Mutating a minibinder against a bacterial SET domain-containing protein

The target is a bacterial SET domain-containing protein, or possibly one domain of it: MLLCKTILEKSPIHGIGVFAACDIPKGTVIWEFTDGFDQEISAGLIEGLPAPARDCILKYAYRKPDSDLYVHCADDTRFFNHSENPTITSTSVDGPDIAACDIRAGEELTIDYRSYDADWERKLRSF

The starting minibinder is: GAVSPAGLRAVRALEEALERRLRERALAVALQDDAFEPITERFQELERRYLALLPPEARREFRRRANRVLTSIIRDVAAVRAAQ

Predicted starting complex, target first:
Amino acid sequence: MLLCKTILEKSPIHGIGVFAACDIPKGTVIWEFTDGFDQEISAGLIEGLPAPARDCILKYAYRKPDSDLYVHCADDTRFFNHSENPTITSTSVDGPDIAACDIRAGEELTIDYRSYDADWERKLRSF
Amino acid sequence: GAVSPAGLRAVRALEEALERRLRERALAVALQDDAFEPITERFQELERRYLALLPPEARREFRRRANRVLTSIIRDVAAVRAAQ
């Protein structure tokens, strides 16, 4: 679940991005997996979905590097753009995401897809 | 699958051990600089070691608990540093 106020805006990186609505100090927990809000979905369940639902989940969910499980974030977290110099650091598989630096209101929130998503290569090809 | 009562006891014991050792690292580095890597790297080491001690069906529950411990510790360290 996203734990700070954000806005969606056109991004100079790609499409729609997520931007800070307030100043965020370094070390602030930005996101954590929240039971009953975010979904953990097996590959087998996804395979059995109708194509439109499957395509939607595969577009937004990230794939855990050490399992056949996907995480589908229920909020605007799904719009985080990739950066090799990110403002957000992933700490562990499904672990909390934290502010890597002080972030000012109006700055884009970005994350390195390679640090948490086993499908990162496929997703970056679509940019 | 459901985690057995024995599996859940093992998960709780390893969660407590992880929290103790990670808080020791956090205390040791909280006032040295503003980096979080010493804490997150220690977490990754402990998580890998303790996951190897668990049957596969208990590992997901342990990860969930371990991640909540990490979140709590990061928040505590950030609060201590902000008070400086």

All structures and binding outcomes here are computed predictions, and none has been measured in an experiment.

1. In the starting design, our first reference, binder R63 forms a salt bridge with target D66, and binder L70 rests against target P96. Would R63M and L70E, both in helix 3, make the binder better? Probably not; it looks far worse, and the prediction finds no reliable way to seat it on the target. Methionine cannot keep the salt bridge, and glutamate brings a charge to a nonpolar contact, so either mutation could be responsible.

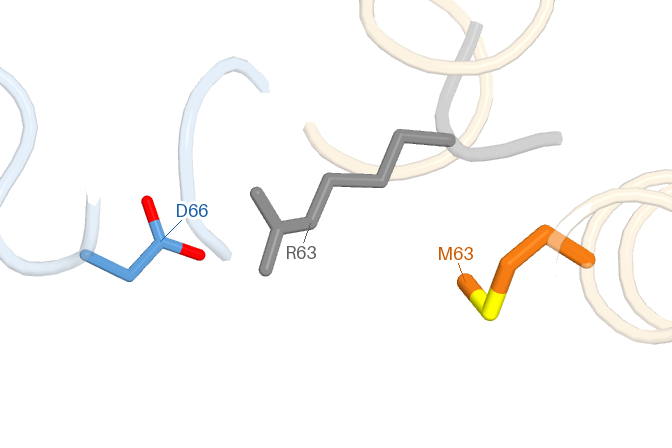
R63M is overlaid on the reference pose near target D66, with the old side chain gray, the new one orange and target residues blue. Throughout, dashed lines are the polar contacts of just the one model drawn; the text follows the consensus of the predictions, so the two can differ.

2. Further along helix 3, binder R75 pairs with the negative charge of target E32. Would you expect R75L to loosen the binder's hold? Yes, the predicted hold loosens greatly, leaving no trustworthy bound arrangement. Leucine offers a carboxylate neither a positive charge nor a hydrogen bond, which suggests that this salt bridge is an important anchor.

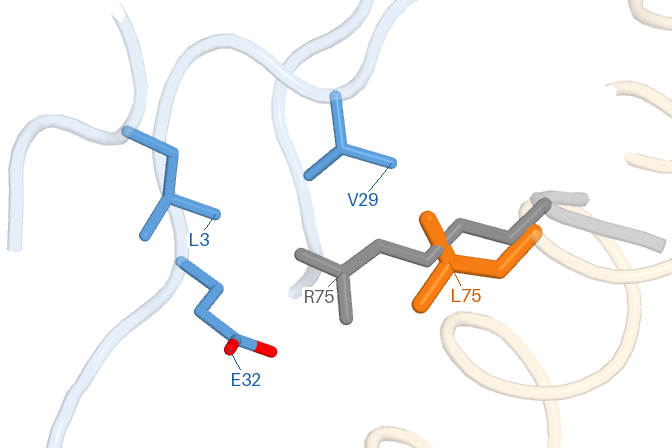
R75L is shown with target L3, V29 and E32.

3. Binder F43, in helix 2, lies against target S92, while binder I74, in helix 3, meets I98 on a target strand. What happens to affinity when F43H and I74L are introduced? Predicted affinity falls sharply, and the binder's placement becomes uncertain. Histidine is smaller and more polar than phenylalanine, and leucine branches differently from isoleucine. Either might upset the fit, but this round cannot separate them.

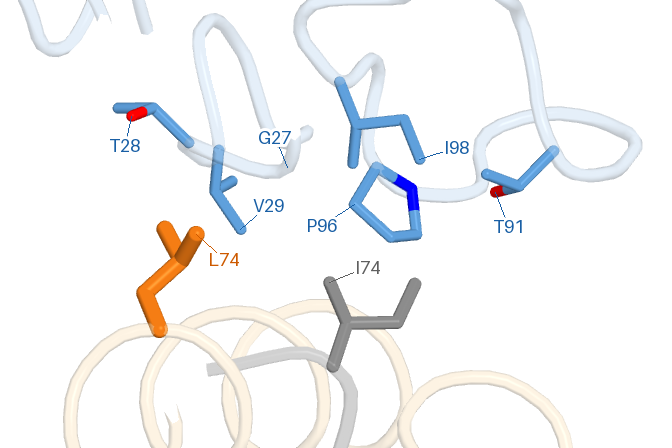
I74L is overlaid on the reference pose among target G27, T28, V29, T91, P96 and I98.

4. Binder A78, late in helix 3, only grazes G27 in a target loop. Could A78V boost binding? Yes, the prediction favors it. Valine settles against G27, although binder D34 and R60 lose their packing with target K26 and E40, respectively. Glycine has no side chain, so a somewhat larger nonpolar residue probably fills the space over its backbone. A78V is carried into the new reference.

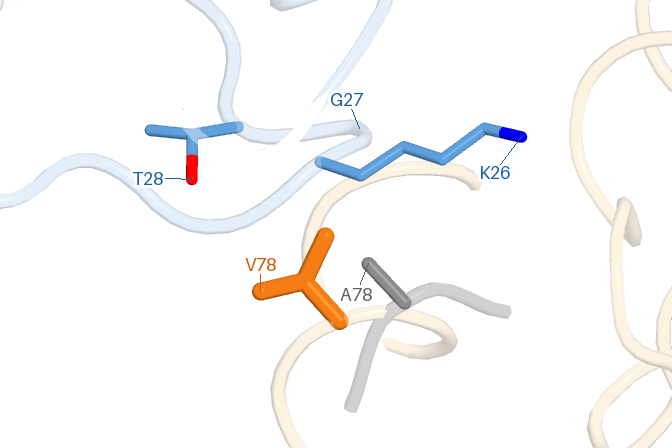
A78V is shown with target K26, G27 and T28.

5. Binder S4 sits in the loop at the start of the chain and makes no lasting contact with the target. Which word fits the S4T variant's binding, stronger or weaker? Neither; it is predicted to be about equal. Threonine also stays clear of the target, so its extra methyl group presumably has nothing to contribute. The reference keeps S4.

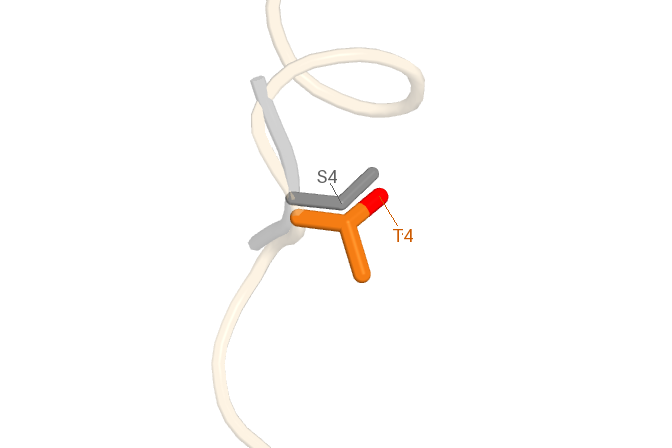
S4T is shown, with no target residue near enough to draw.

6. In a binder loop, D34 forms a salt bridge with target K26, and F36 nestles against target K26, G27 and I98. Would D34E with F36L improve the binder? Probably not; the modelled result is far worse. Binder E34 has no steady partner, and L36 retains only G27. New contacts elsewhere, from binder R63, R68 and T71 to target D66, D35 and P96, do not compensate. Both mutations preserve chemical class, so length or shape seems to matter at one or both positions.

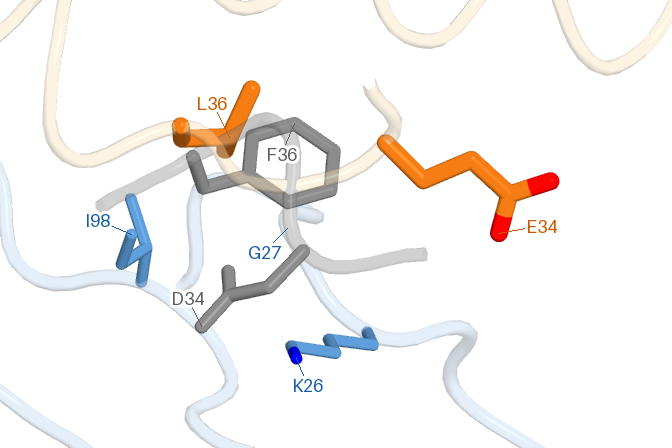
F36L and D34E are shown with target K26, G27 and I98.

7. In the reference, binder L70 touches target T91 and P96, and I74, one helical turn away, touches target V29 and I98. Would you expect L70F with I74A to loosen the hold? No, the computed hold is about unchanged. The alanine merely brushes target G27 and V29, but the phenylalanine covers T91 and P96 and also reaches I98. Among other shifts, binder R63 gains a salt bridge to target D94, while binder N67 loses its hydrogen bond to target S92. The larger residue plausibly makes up for the smaller one. Neither mutation is kept.

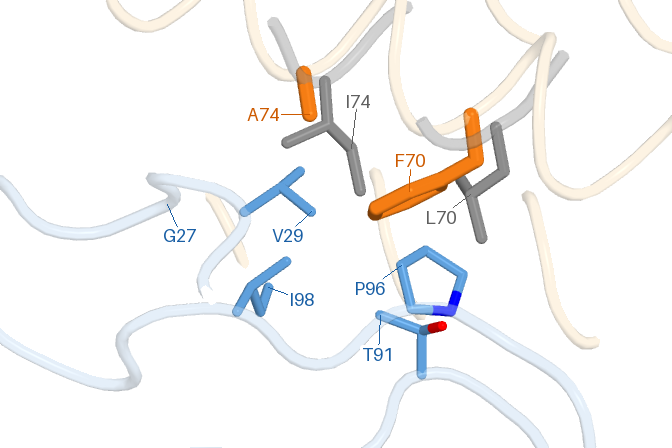
L70F and I74A are shown with target G27, V29, T91, P96 and I98.

8. Binder A2, in the opening loop, has no stable target contact. What happens to affinity with A2P? Predicted affinity holds steady. Proline finds no partner either, and restricting the backbone here probably has little bearing on the interface. The reference keeps A2.

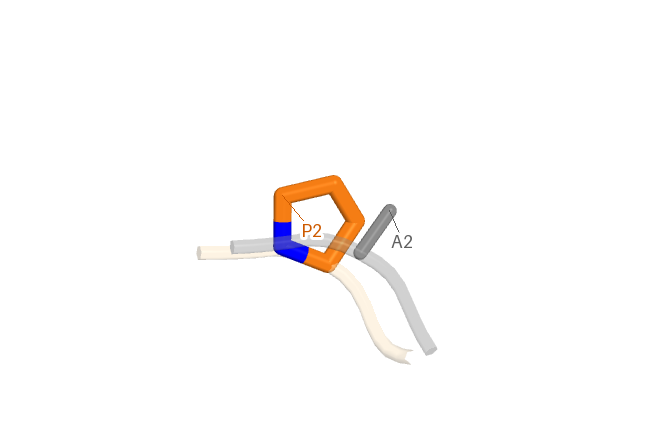
A2P is shown, with no target residue within drawing range.

9. In helix 2, binder T40 leans on target T91, and binder Q44 hydrogen-bonds to that residue's backbone. Binder A82, near the end of helix 3, has no steady contact. Could T40I, Q44H and A82Q together strengthen binding? Yes, they are predicted to. I40 still meets T91, H44 keeps the backbone bond while also lying against target S92, and Q82 lightly touches target P25. Binder N67 moves its backbone bond from target D94 to V93, binder T71 gains packing with target P96, and binder F43 eases away from S92. Better coverage of this target loop may explain the gain, though no single mutation can be credited. All three join the reference.

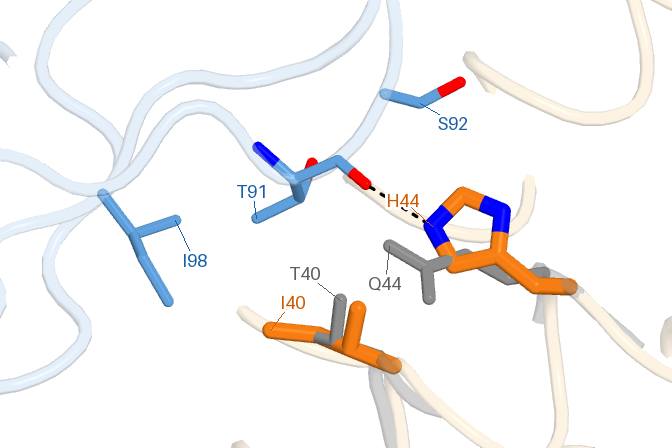
Q44H and T40I are shown with target T91, S92 and I98.

10. Binder S72 and V80 both lie in helix 3 without lasting target contacts. Is binding stronger or weaker with S72E and V80I? Stronger, according to the prediction. Neither new side chain engages the target. Elsewhere, binder D34 regains its packing with target K26 and binder R63 hydrogen-bonds to target S92, while the backbone of binder D33 loses a bond to K26. The contacts do not clearly explain the improvement, although glutamate generally suits a helix better than serine does. Both mutations are carried forward.

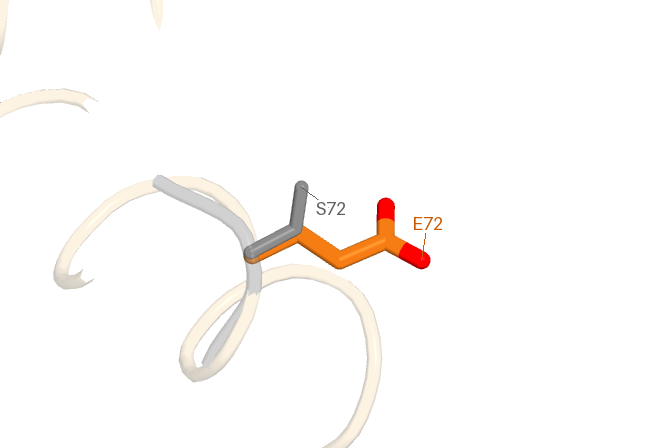
S72E is shown, with no target residue close enough to include.

11. Binder L70 still rests on target P96. Would L70E on its own make the binder better? Probably not; it is predicted to be far worse, with no dependable bound position. The proline ring offers a nonpolar surface, where a carboxylate would likely shed water without gaining a partner. This mutation could therefore have been enough to cause the loss in round 1, though that does not clear R63M.

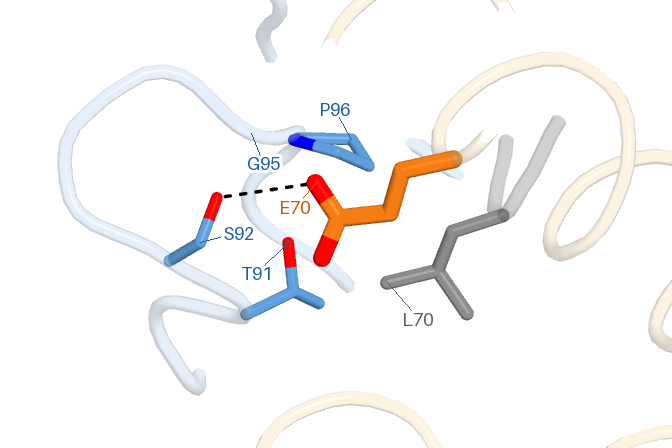
L70E is shown with target T91, S92, G95 and P96.

12. Binder L53, in helix 2, makes no regular contact with the target. Would you expect L53R to weaken the binder's grip? No, the modelled grip stays about the same. The arginine also remains out of contact, which probably explains the small effect. The nearby positive charge facing target K64 is now binder R63 instead of R60. The reference keeps L53.

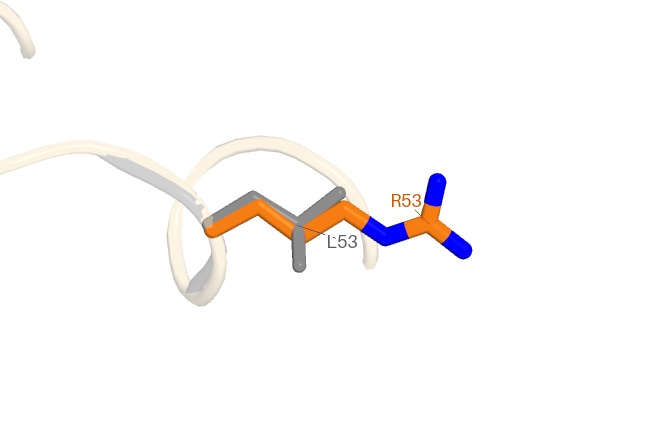
L53R is shown, with no target residue near enough to appear.

13. Binder D34 lies against target K26 and forms a salt bridge with it, binder I40 meets target T91, and binder F43 now only skims target S92. What happens to affinity with D34S, I40E and F43M? Computed affinity drops steeply, and no convincing complex emerges. Serine gives up the charge pairing, glutamate puts a charge at a packing site, and methionine removes an aromatic ring. Any of these could contribute, and all are discarded.

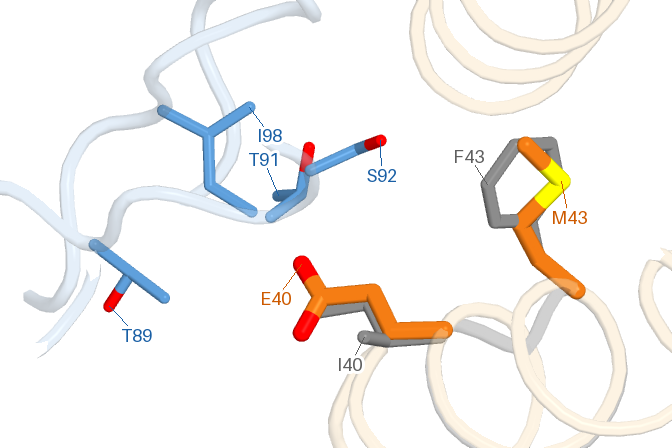
I40E and F43M are overlaid on the reference pose near target T89, T91, S92 and I98.

14. Binder F36 covers target K26, G27 and I98, binder F43 grazes target S92, and binder V78 sits over target G27. Could F36Y, F43S and V78T boost binding? No, they are expected to reduce it greatly. Y36 keeps G27 and I98 but loses K26, S43 has no steady contact, and T78 stays on G27 and adds a hydrogen bond to its backbone. Binder D34 also stops packing against K26, and binder R63 loses its bond to S92. Each mutation puts a hydroxyl where a nonpolar side chain stood, and the new hydrogen bond apparently cannot repay the combined cost.

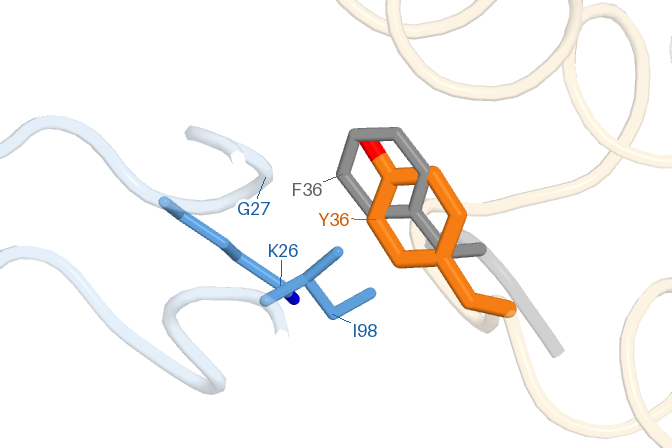
F36Y is shown with target K26, G27 and I98.

15. Binder T71, in helix 3, fits against target V29 and P96 and hydrogen-bonds to target E32. Which describes the T71K variant's binding, stronger or weaker? Weaker, in the prediction. Lysine keeps V29 and P96, lies along E32 and forms a salt bridge with it, but binder R63 loses its hydrogen bonds to target S92 and the V93 backbone. Fitting in the longer side chain may disturb the neighboring interface by more than the charge pair is worth. T71 stays.

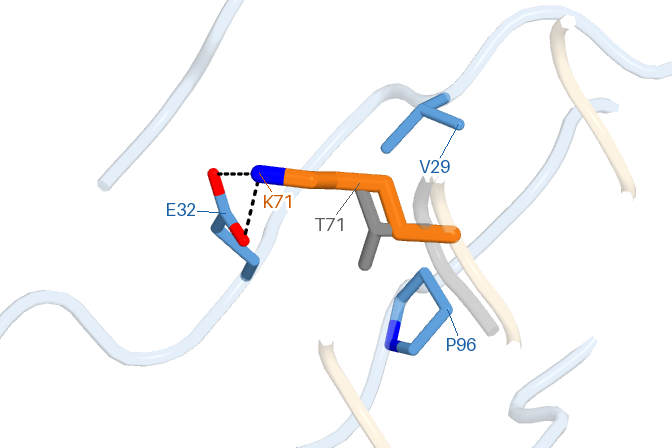
T71K is shown with target V29, E32 and P96.

16. Binder N67, in helix 3, hydrogen-bonds to target S92 and the backbone of V93 while sitting against G95. Would N67F make the binder better? Probably not; it looks far worse, and the prediction cannot place it with confidence. Phenylalanine cannot supply the amide's hydrogen bonds and is probably too bulky to sit so close to this target loop.

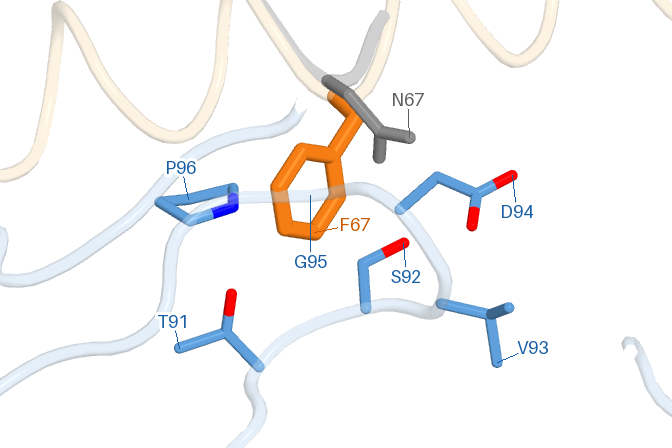
N67F is overlaid on the reference pose beside target T91, S92, V93, D94, G95 and P96.

17. Binder F43 makes only glancing contact with target S92, and binder R64, in helix 3, forms a salt bridge with target D35. Would you expect F43W with R64M to loosen the hold? Yes, the predicted hold loosens. Tryptophan presses against S92, but methionine finds no steady partner, and binder R63 loses its bonds to S92 and the V93 backbone. The missing salt bridge is a plausible cause, as is crowding by the larger ring. Neither mutation is kept.

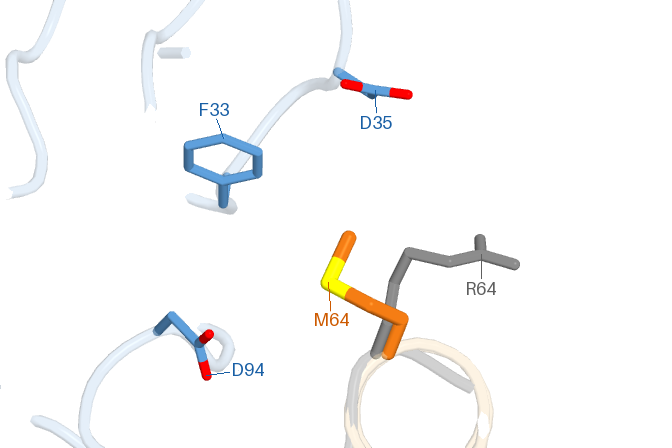
R64M is shown with target F33, D35 and D94.

The best design is the reference from round 10, which carries T40I, Q44H, S72E, A78V, V80I and A82Q. It has a confidently modelled interface and is predicted to bind far better than the starting design.

Its sequence is: GAVSPAGLRAVRALEEALERRLRERALAVALQDDAFEPIIERFHELERRYLALLPPEARREFRRRANRVLTEIIRDVVAIRQAQ

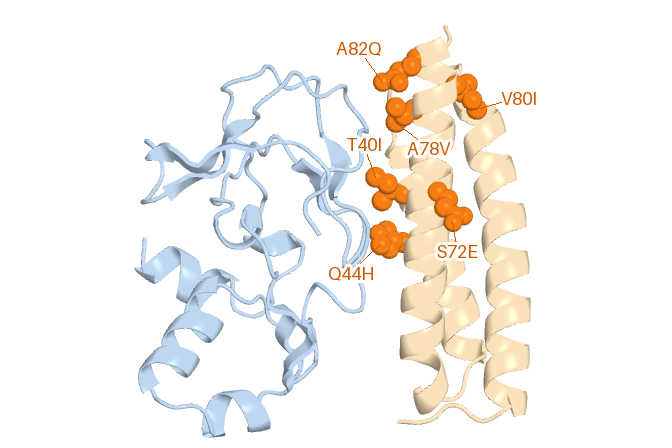
The final complex is shown with the target pale blue, the binder pale orange and the side chains that differ from the start as orange spheres.

Against this target, the predictions favor a binder that lays nonpolar side chains over target G27, P96 and I98. That means phenylalanine at binder position 36, valine at 78, and enough hydrophobic bulk across 70 and 74, where leucine with isoleucine does about as well as phenylalanine with alanine. Compact threonine at 71 suits target V29, P96 and E32 better than lysine does. Along the target loop from T91 to G95, they favor hydrogen-bonding side chains at binder H44, R63 and N67, with I40 packing alongside, although the evidence for 36, 40, 44 and 63 comes from combined mutations.

Around that surface, the predictions favor complementary charges: binder D34 for target K26, and binder R60 and R64 for target E40 and D35. Binder R75 also looks worth keeping, given the large loss with leucine, even though its starting salt bridge to target E32 is not among the final contacts. They disfavor a negative charge at binder position 70, a bulky ring at 67, and combinations that make the packing residues more polar. Even chemically similar swaps in the binder loop at 34 and 36 call for caution, and an added hydrogen bond or salt bridge is no assurance of better predicted binding.